# Fitting a nanobody to an Elizabethkingia DUF4286 protein

A strand edge poses two chemical problems at once: its backbone offers hydrogen bonds only to a well-aligned partner, and its greasy side chains need covering without crowding. The site on this DUF4286 domain-containing protein from Elizabethkingia combined such an edge with a neighboring helix and a polar loop.

Target sequence: MSVLSVTFHVESKVQPQWYDFLEKEFPGLIENLYDLEKYIFSEVSSSYIDEGKNYNLLMIFGDHEIRAGFLLNEMQNLSEIIHGKFSQEEVMIFITELNPITKKL

Starting nanobody: QVQLVESGGGSVQAGGSLRLSCAASGNTDSLGAVGWFRQGPGKEREGVASILLSFGLIYYTDSVKGRFTISQDNAKNTIYLQMNSLKPEDTAMYFCAGSENNSPLSLRLEFFDYWGRGTQVTVSS

The structures were computed, and every effect on binding was judged from a predicted interface, with nothing measured. Numbering runs sequentially along each chain, not by an antibody scheme.

At the start, the nanobody's CDR2 lay against the target's helix and reached its Ile95 and Glu97, while CDR3 followed the target strand from Met92 to Ile95. Each trial mutated the nanobody and was compared with the best design so far, called the reference.

## 1. Y59H and L105M

Tyr59 in CDR2 rested against the target's His83 and Gln88 and hydrogen-bonded to the Gln88 backbone. Leu105 in CDR3 paired its backbone with target Ile93. Together, the mutations were expected to hurt badly. No reliable binding pose emerged, and the blame could not be assigned to either.

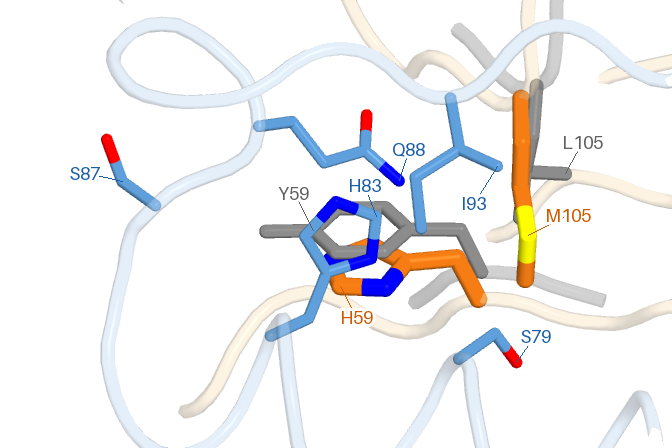
Y59H and L105M near target His83, Gln88 and Ile93, with old side chains gray, new ones orange and target residues blue. These views use one predicted model apiece and draw its polar contacts as dashes; a bond that most other predictions lack is treated as absent in the text.

## 2. Y59D

Here Tyr59 alone changed, trading its ring against target His83 and Gln88 for a carboxylate. The prediction again worsened sharply, leaving no trustworthy pose. Aspartate is short and costly to desolvate, and probably could not replace the ring's broad contact.

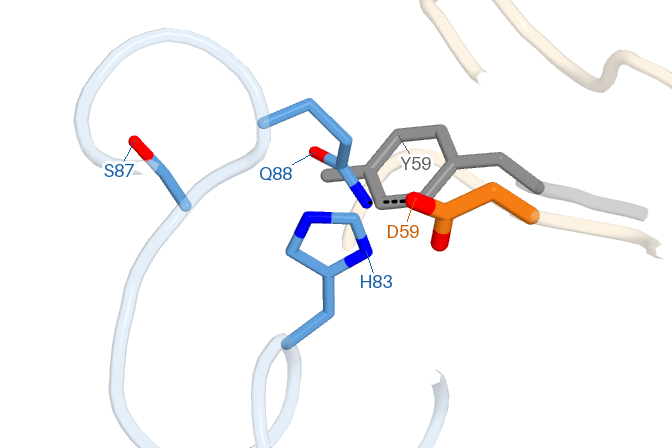
Y59D with target His83, Ser87 and Gln88.

## 3. F55M

Phe55 in CDR2 sat against the target's Leu71, Ile95 and Glu97. Methionine was expected to help greatly, and this design became the reference.

Met55 touched the same residues, and the gains appeared in CDR3: Ser103 paired its backbone with target Ile95 and hydrogen-bonded to Thr96, while Leu105 leaned on Ile95. Removing the bulky ring may have let the nanobody settle better along the strand.

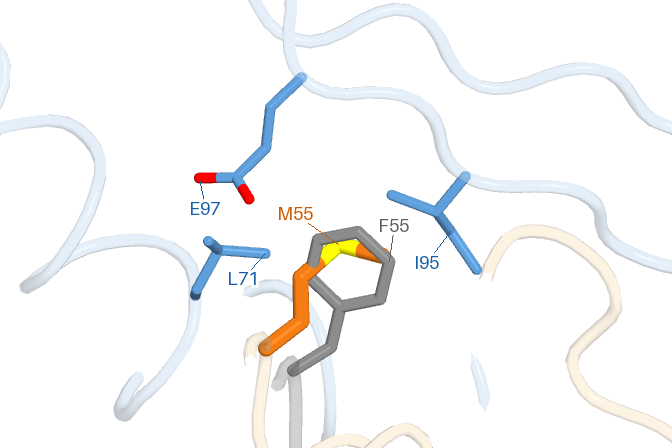
F55M among target Leu71, Ile95 and Glu97.

## 4. P104Y and R108K

In CDR3, Pro104 lay on target Phe94 and Arg108 on target Met92. A large loss of binding was predicted for the double mutant. Without a dependable pose, the contacts offered no explanation, and the two mutations could not be separated.

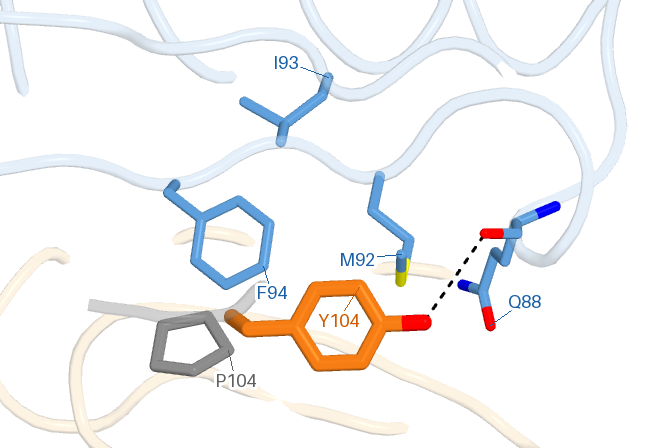
P104Y beside target Gln88, Met92 and Phe94.

## 5. S106G and L107S

Both CDR3 residues hydrogen-bonded to target Gln88, Leu107 through its backbone. The pair was expected to help, and both entered the reference.

Gly106 only grazed Gln88, but Ser107 kept the backbone bond and added another. Arg108 also settled against Gln88, although the nanobody's Phe111 left target Phe94. Glycine permits backbone angles that other residues resist, which may have eased this turn, though the trial isolated neither mutation.

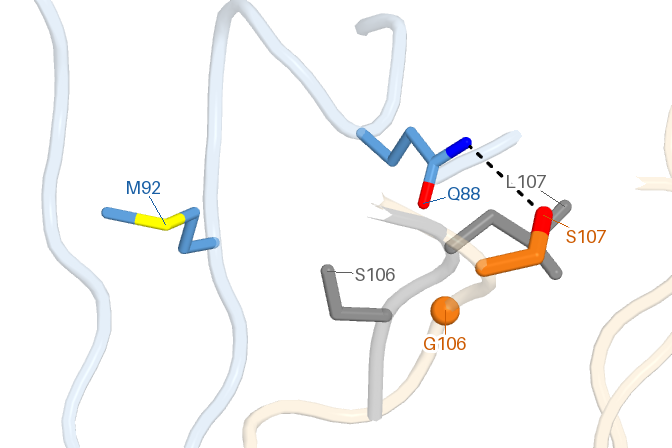
S106G and L107S near target Gln88 and Met92.

## 6. L52V

Leu52 in CDR2 only brushed target Ile95. Shortening it to valine was expected to hurt severely, and the design lost any credible pose. So light a contact did not explain this; perhaps leucine supported the nanobody's own loops in a way that β-branched valine could not.

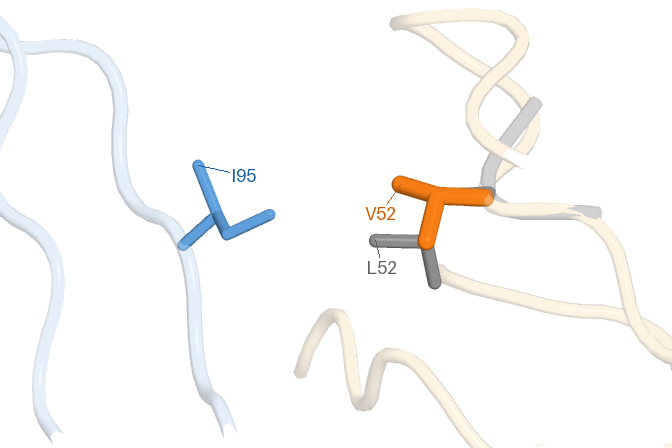
L52V beside target Ile95.

## 7. P104Y

Pro104, now resting on target Met92 and Phe94, was changed to tyrosine alone. Predicted binding improved, and the mutation was carried forward.

Tyr104 kept both contacts and hydrogen-bonded to target Gln88, while the nanobody's Phe111 returned to Phe94. A broad ring plausibly covered this hydrophobic patch better. That cast suspicion on R108K in trial 4, although the surrounding loop had changed since then.

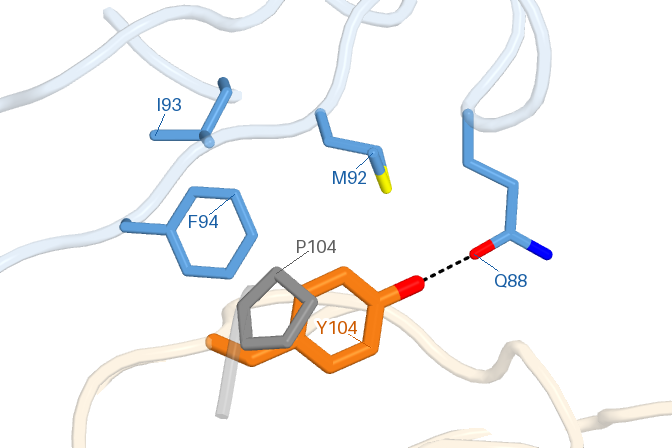
P104Y with target Gln88, Met92 and Phe94.

## 8. Y104V

Tyr104 spanned the target's Gln88, Met92 and Phe94. Valine in its place was expected to hurt. It reached only Phe94, and although Arg108 picked up target Glu89, Ser107 lost a bond to Gln88 and Phe111 slipped off Phe94. A small hydrophobic side chain apparently covered too little of the patch.

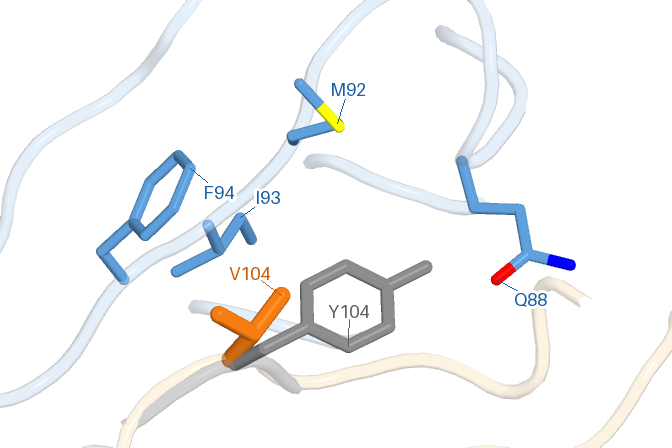
Y104V near target Gln88, Met92 and Phe94.

## 9. Y104D

The same tyrosine, lying over target Met92 and Phe94, next became aspartate. The expected damage was large, and no convincing pose remained. Pressing a charge against methionine and phenylalanine would probably cost its hydration while offering little in return.

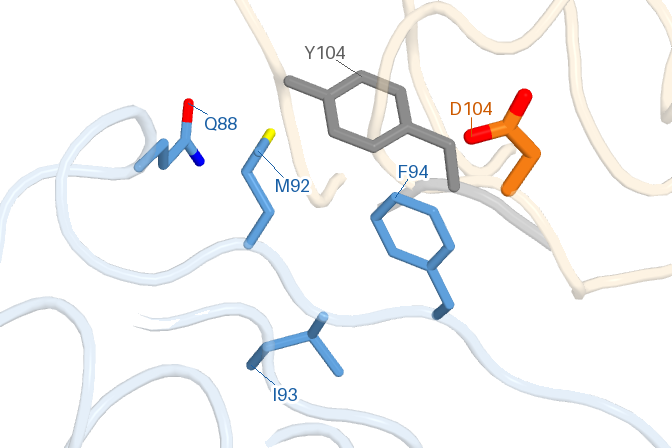
Y104D near target Gln88, Met92 and Phe94.

## 10. M55F and S103L

Met55 contacted the target's Leu71, Ile95 and Glu97, and Ser103 paired with the Ile95 backbone. In combination, the mutations were expected to hurt.

Those contacts survived and Leu103 added one with target Thr96, but the nanobody's Leu57 came away from Leu71 and Ile95. This fitted the idea that a ring at 55 crowded the interface, though Leu103 could have contributed.

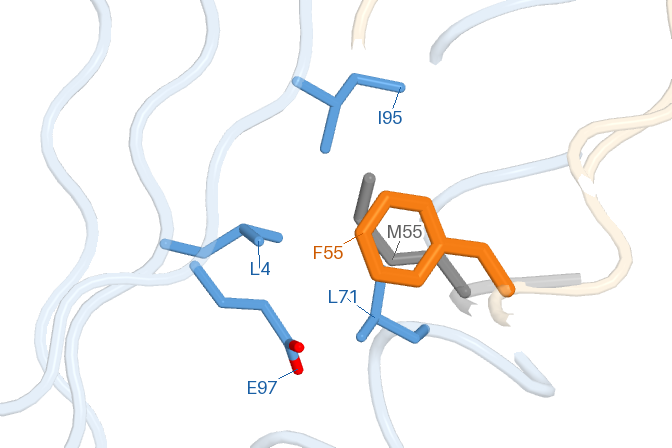
M55F among target Leu4, Leu71, Ile95 and Glu97.

## 11. Y104F

Tyr104 lay on target Met92 and Phe94 and hydrogen-bonded to Gln88. Removing its hydroxyl left predicted binding about the same, so tyrosine stayed.

Phe104 retained the packing without the bond. Ser107 also lost a bond to Gln88, while Arg108 gained one to its backbone. The ring therefore seemed to supply most of tyrosine's benefit.

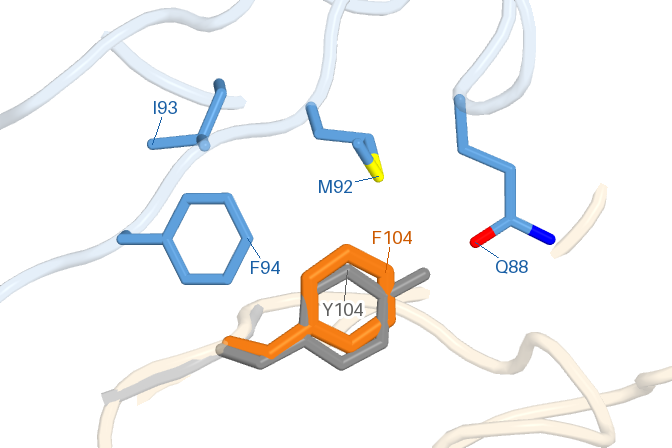
Y104F with target Gln88, Met92 and Phe94.

## 12. R108Q

Arg108 leaned on the target's Gln88 and Met92. Glutamine was expected neither to help nor to hurt, and was not kept. It left Met92 but hydrogen-bonded to Gln88 and lay against both Gln88 and Glu89. The positive charge appeared dispensable.

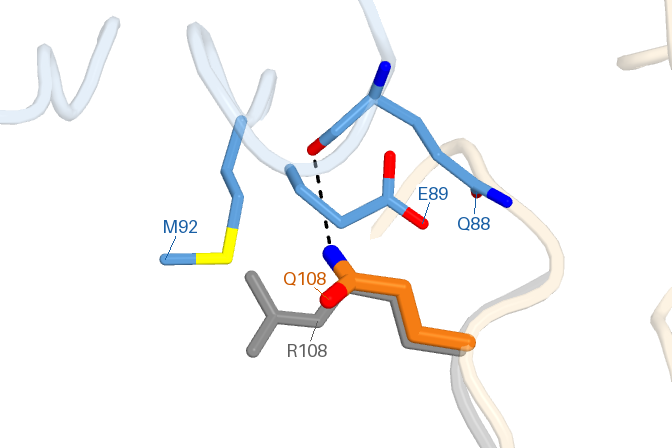
R108Q beside target Gln88, Glu89 and Met92.

## 13. I58T

Ile58 in CDR2 held Gln76 of the target helix through a backbone hydrogen bond. With threonine, the prediction hardly moved, and isoleucine remained. Thr58 kept that bond and added a second to Gln76, which perhaps merely replaced a bond to water.

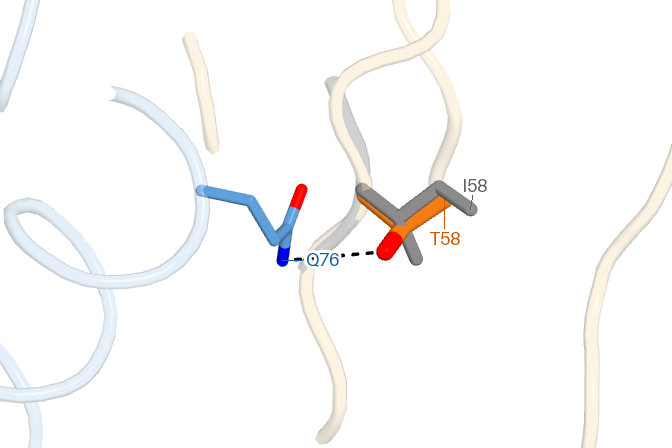
I58T beside target Gln76.

## 14. S103A and G106N

Ser103 paired with the backbone of target Ile95, and Gly106 skimmed target Gln88. This combination was expected to hurt considerably.

Ala103 kept the pairing and touched target Phe94, while Asn106 still made little contact. However, Tyr104 and Ser107 each lost a hydrogen bond to Gln88, and Arg108 left Met92. The spread of losses suggested a shifted CDR3, which either mutation might have caused.

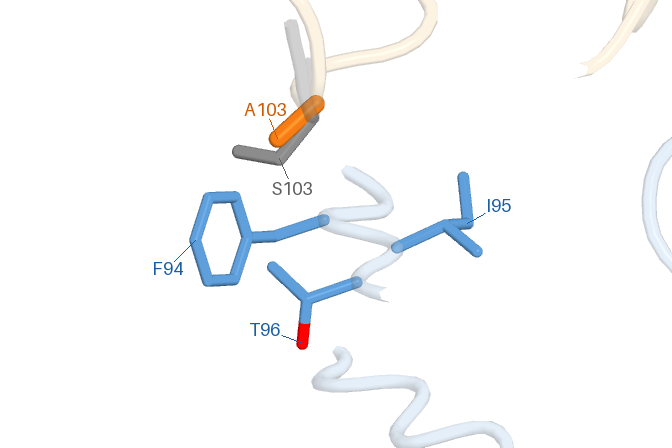
S103A along target Phe94, Ile95 and Thr96.

## 15. S54K

Ser54 in CDR2 scarcely reached target Glu97. Lysine made no appreciable difference to expected binding and was not adopted. It did form a salt bridge with Glu97, but at the interface rim, desolvating and ordering a long side chain may have cancelled the attraction.

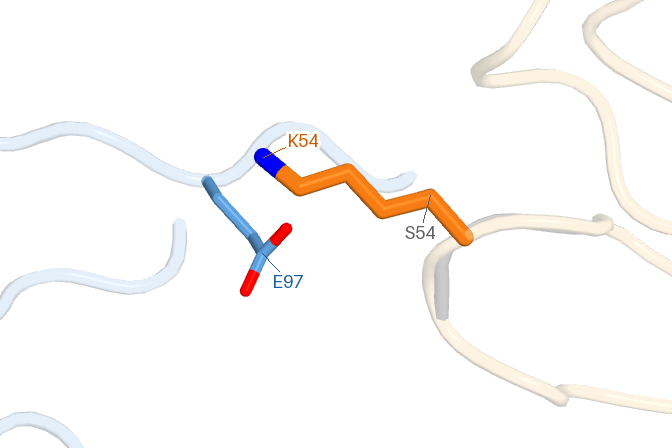
S54K beside target Glu97.

## 16. S107L

Ser107 made two hydrogen bonds to target Gln88, one through its backbone. Restoring leucine was predicted to be roughly neutral, so serine stayed.

The backbone bond persisted, while the other bond and Arg108's packing on Gln88 disappeared. By inference, Gly106 was the likelier source of the gain in trial 5.

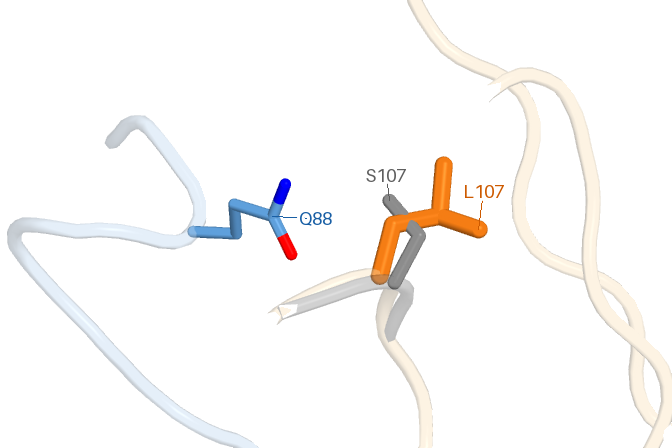
S107L beside target Gln88.

## 17. M55T

Met55 nestled among the target's Leu71, Ile95 and Glu97. Threonine was expected to do about as well, and the reference stood. It kept Leu71 and Glu97 but no longer reached Ile95. The benefit in trial 3 thus probably came from removing the ring more than from anything particular to methionine.

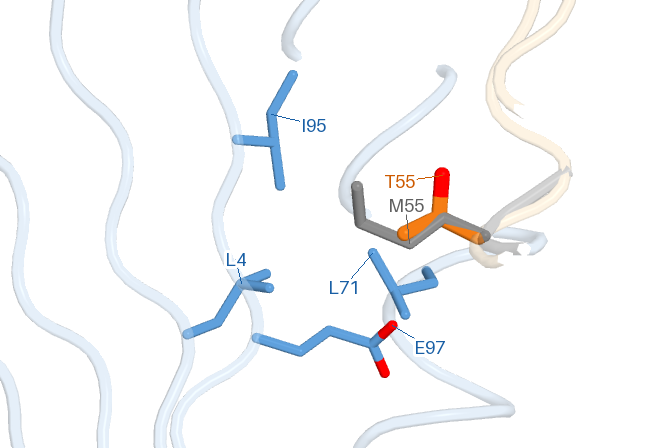
M55T among target Leu4, Leu71, Ile95 and Glu97.

## 18. I58M

Ile58, bonded through its backbone to target Gln76, was changed to methionine. No real change in binding was expected, and isoleucine was retained. Met58 kept the bond and lay along Gln76, while the nanobody's Leu57 lost target Leu71. As with threonine, the backbone seemed to matter more than the side chain.

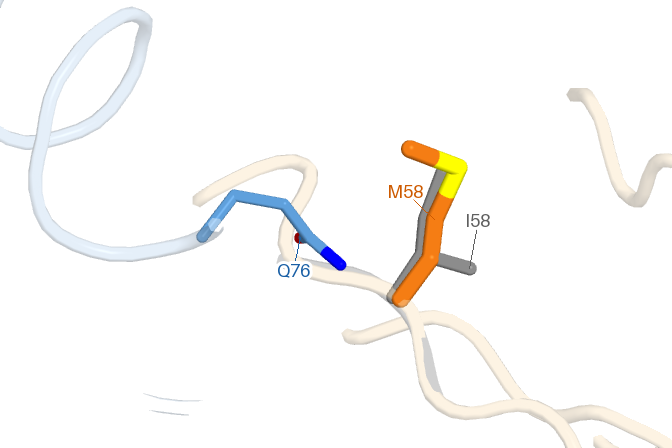
I58M beside target Gln76.

## 19. R108M

Arg108 rested on the target's Gln88 and Met92. Methionine left the predicted affinity essentially level and was not taken up. It preserved both contacts, touched Glu89 and made a backbone hydrogen bond to Gln88. An uncharged chain could apparently stand in for arginine here.

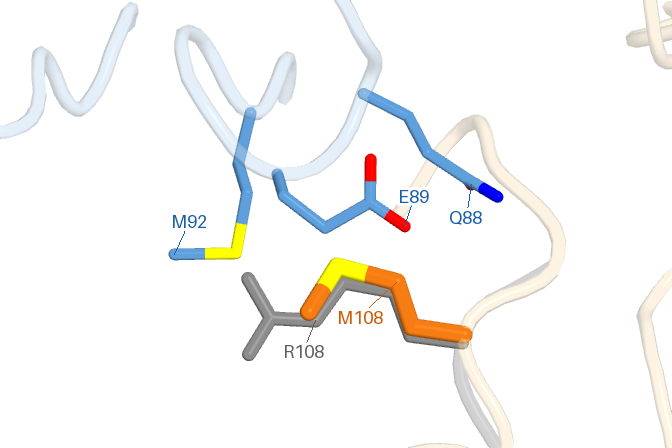
R108M with target Gln88, Glu89 and Met92.

## The final design

The best design was the one from trial 7, carrying F55M, P104Y, S106G and L107S. Its interface was modelled with confidence, and it was expected to bind far better than the starting nanobody.

Final nanobody: QVQLVESGGGSVQAGGSLRLSCAASGNTDSLGAVGWFRQGPGKEREGVASILLSMGLIYYTDSVKGRFTISQDNAKNTIYLQMNSLKPEDTAMYFCAGSENNSYLGSRLEFFDYWGRGTQVTVSS

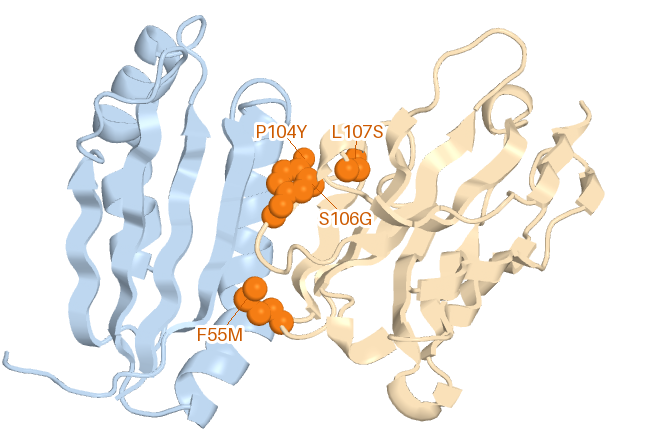
The final complex, with the target pale blue, the nanobody pale orange and side chains that differ from the start as orange spheres.

## What this target wants

The predictions favored a CDR3 that paired its backbone with the target strand, nanobody position 103 with Ile95 and 105 with Ile93. They favored an aromatic ring at 104, tyrosine or phenylalanine, over the target's Met92 and Phe94, with Phe111 alongside. Glycine at 106 probably suited the turn past target Gln88.

In CDR2, they favored methionine or threonine over phenylalanine at 55, beside target Leu71. They also supported keeping Leu52, and Tyr59 against target His83 and Gln88. Leu57 covered part of the helix but was never varied. Positions 54, 58, 107 and 108 tolerated alternatives, and extra polar contacts there brought no clear predicted gain.

The changes to avoid were aspartate at 59 or 104 and valine at 52 or 104. Y59H, L105M, R108K, S103L, S103A and G106N appeared only in unfavorable pairs, so their individual effects remained uncertain.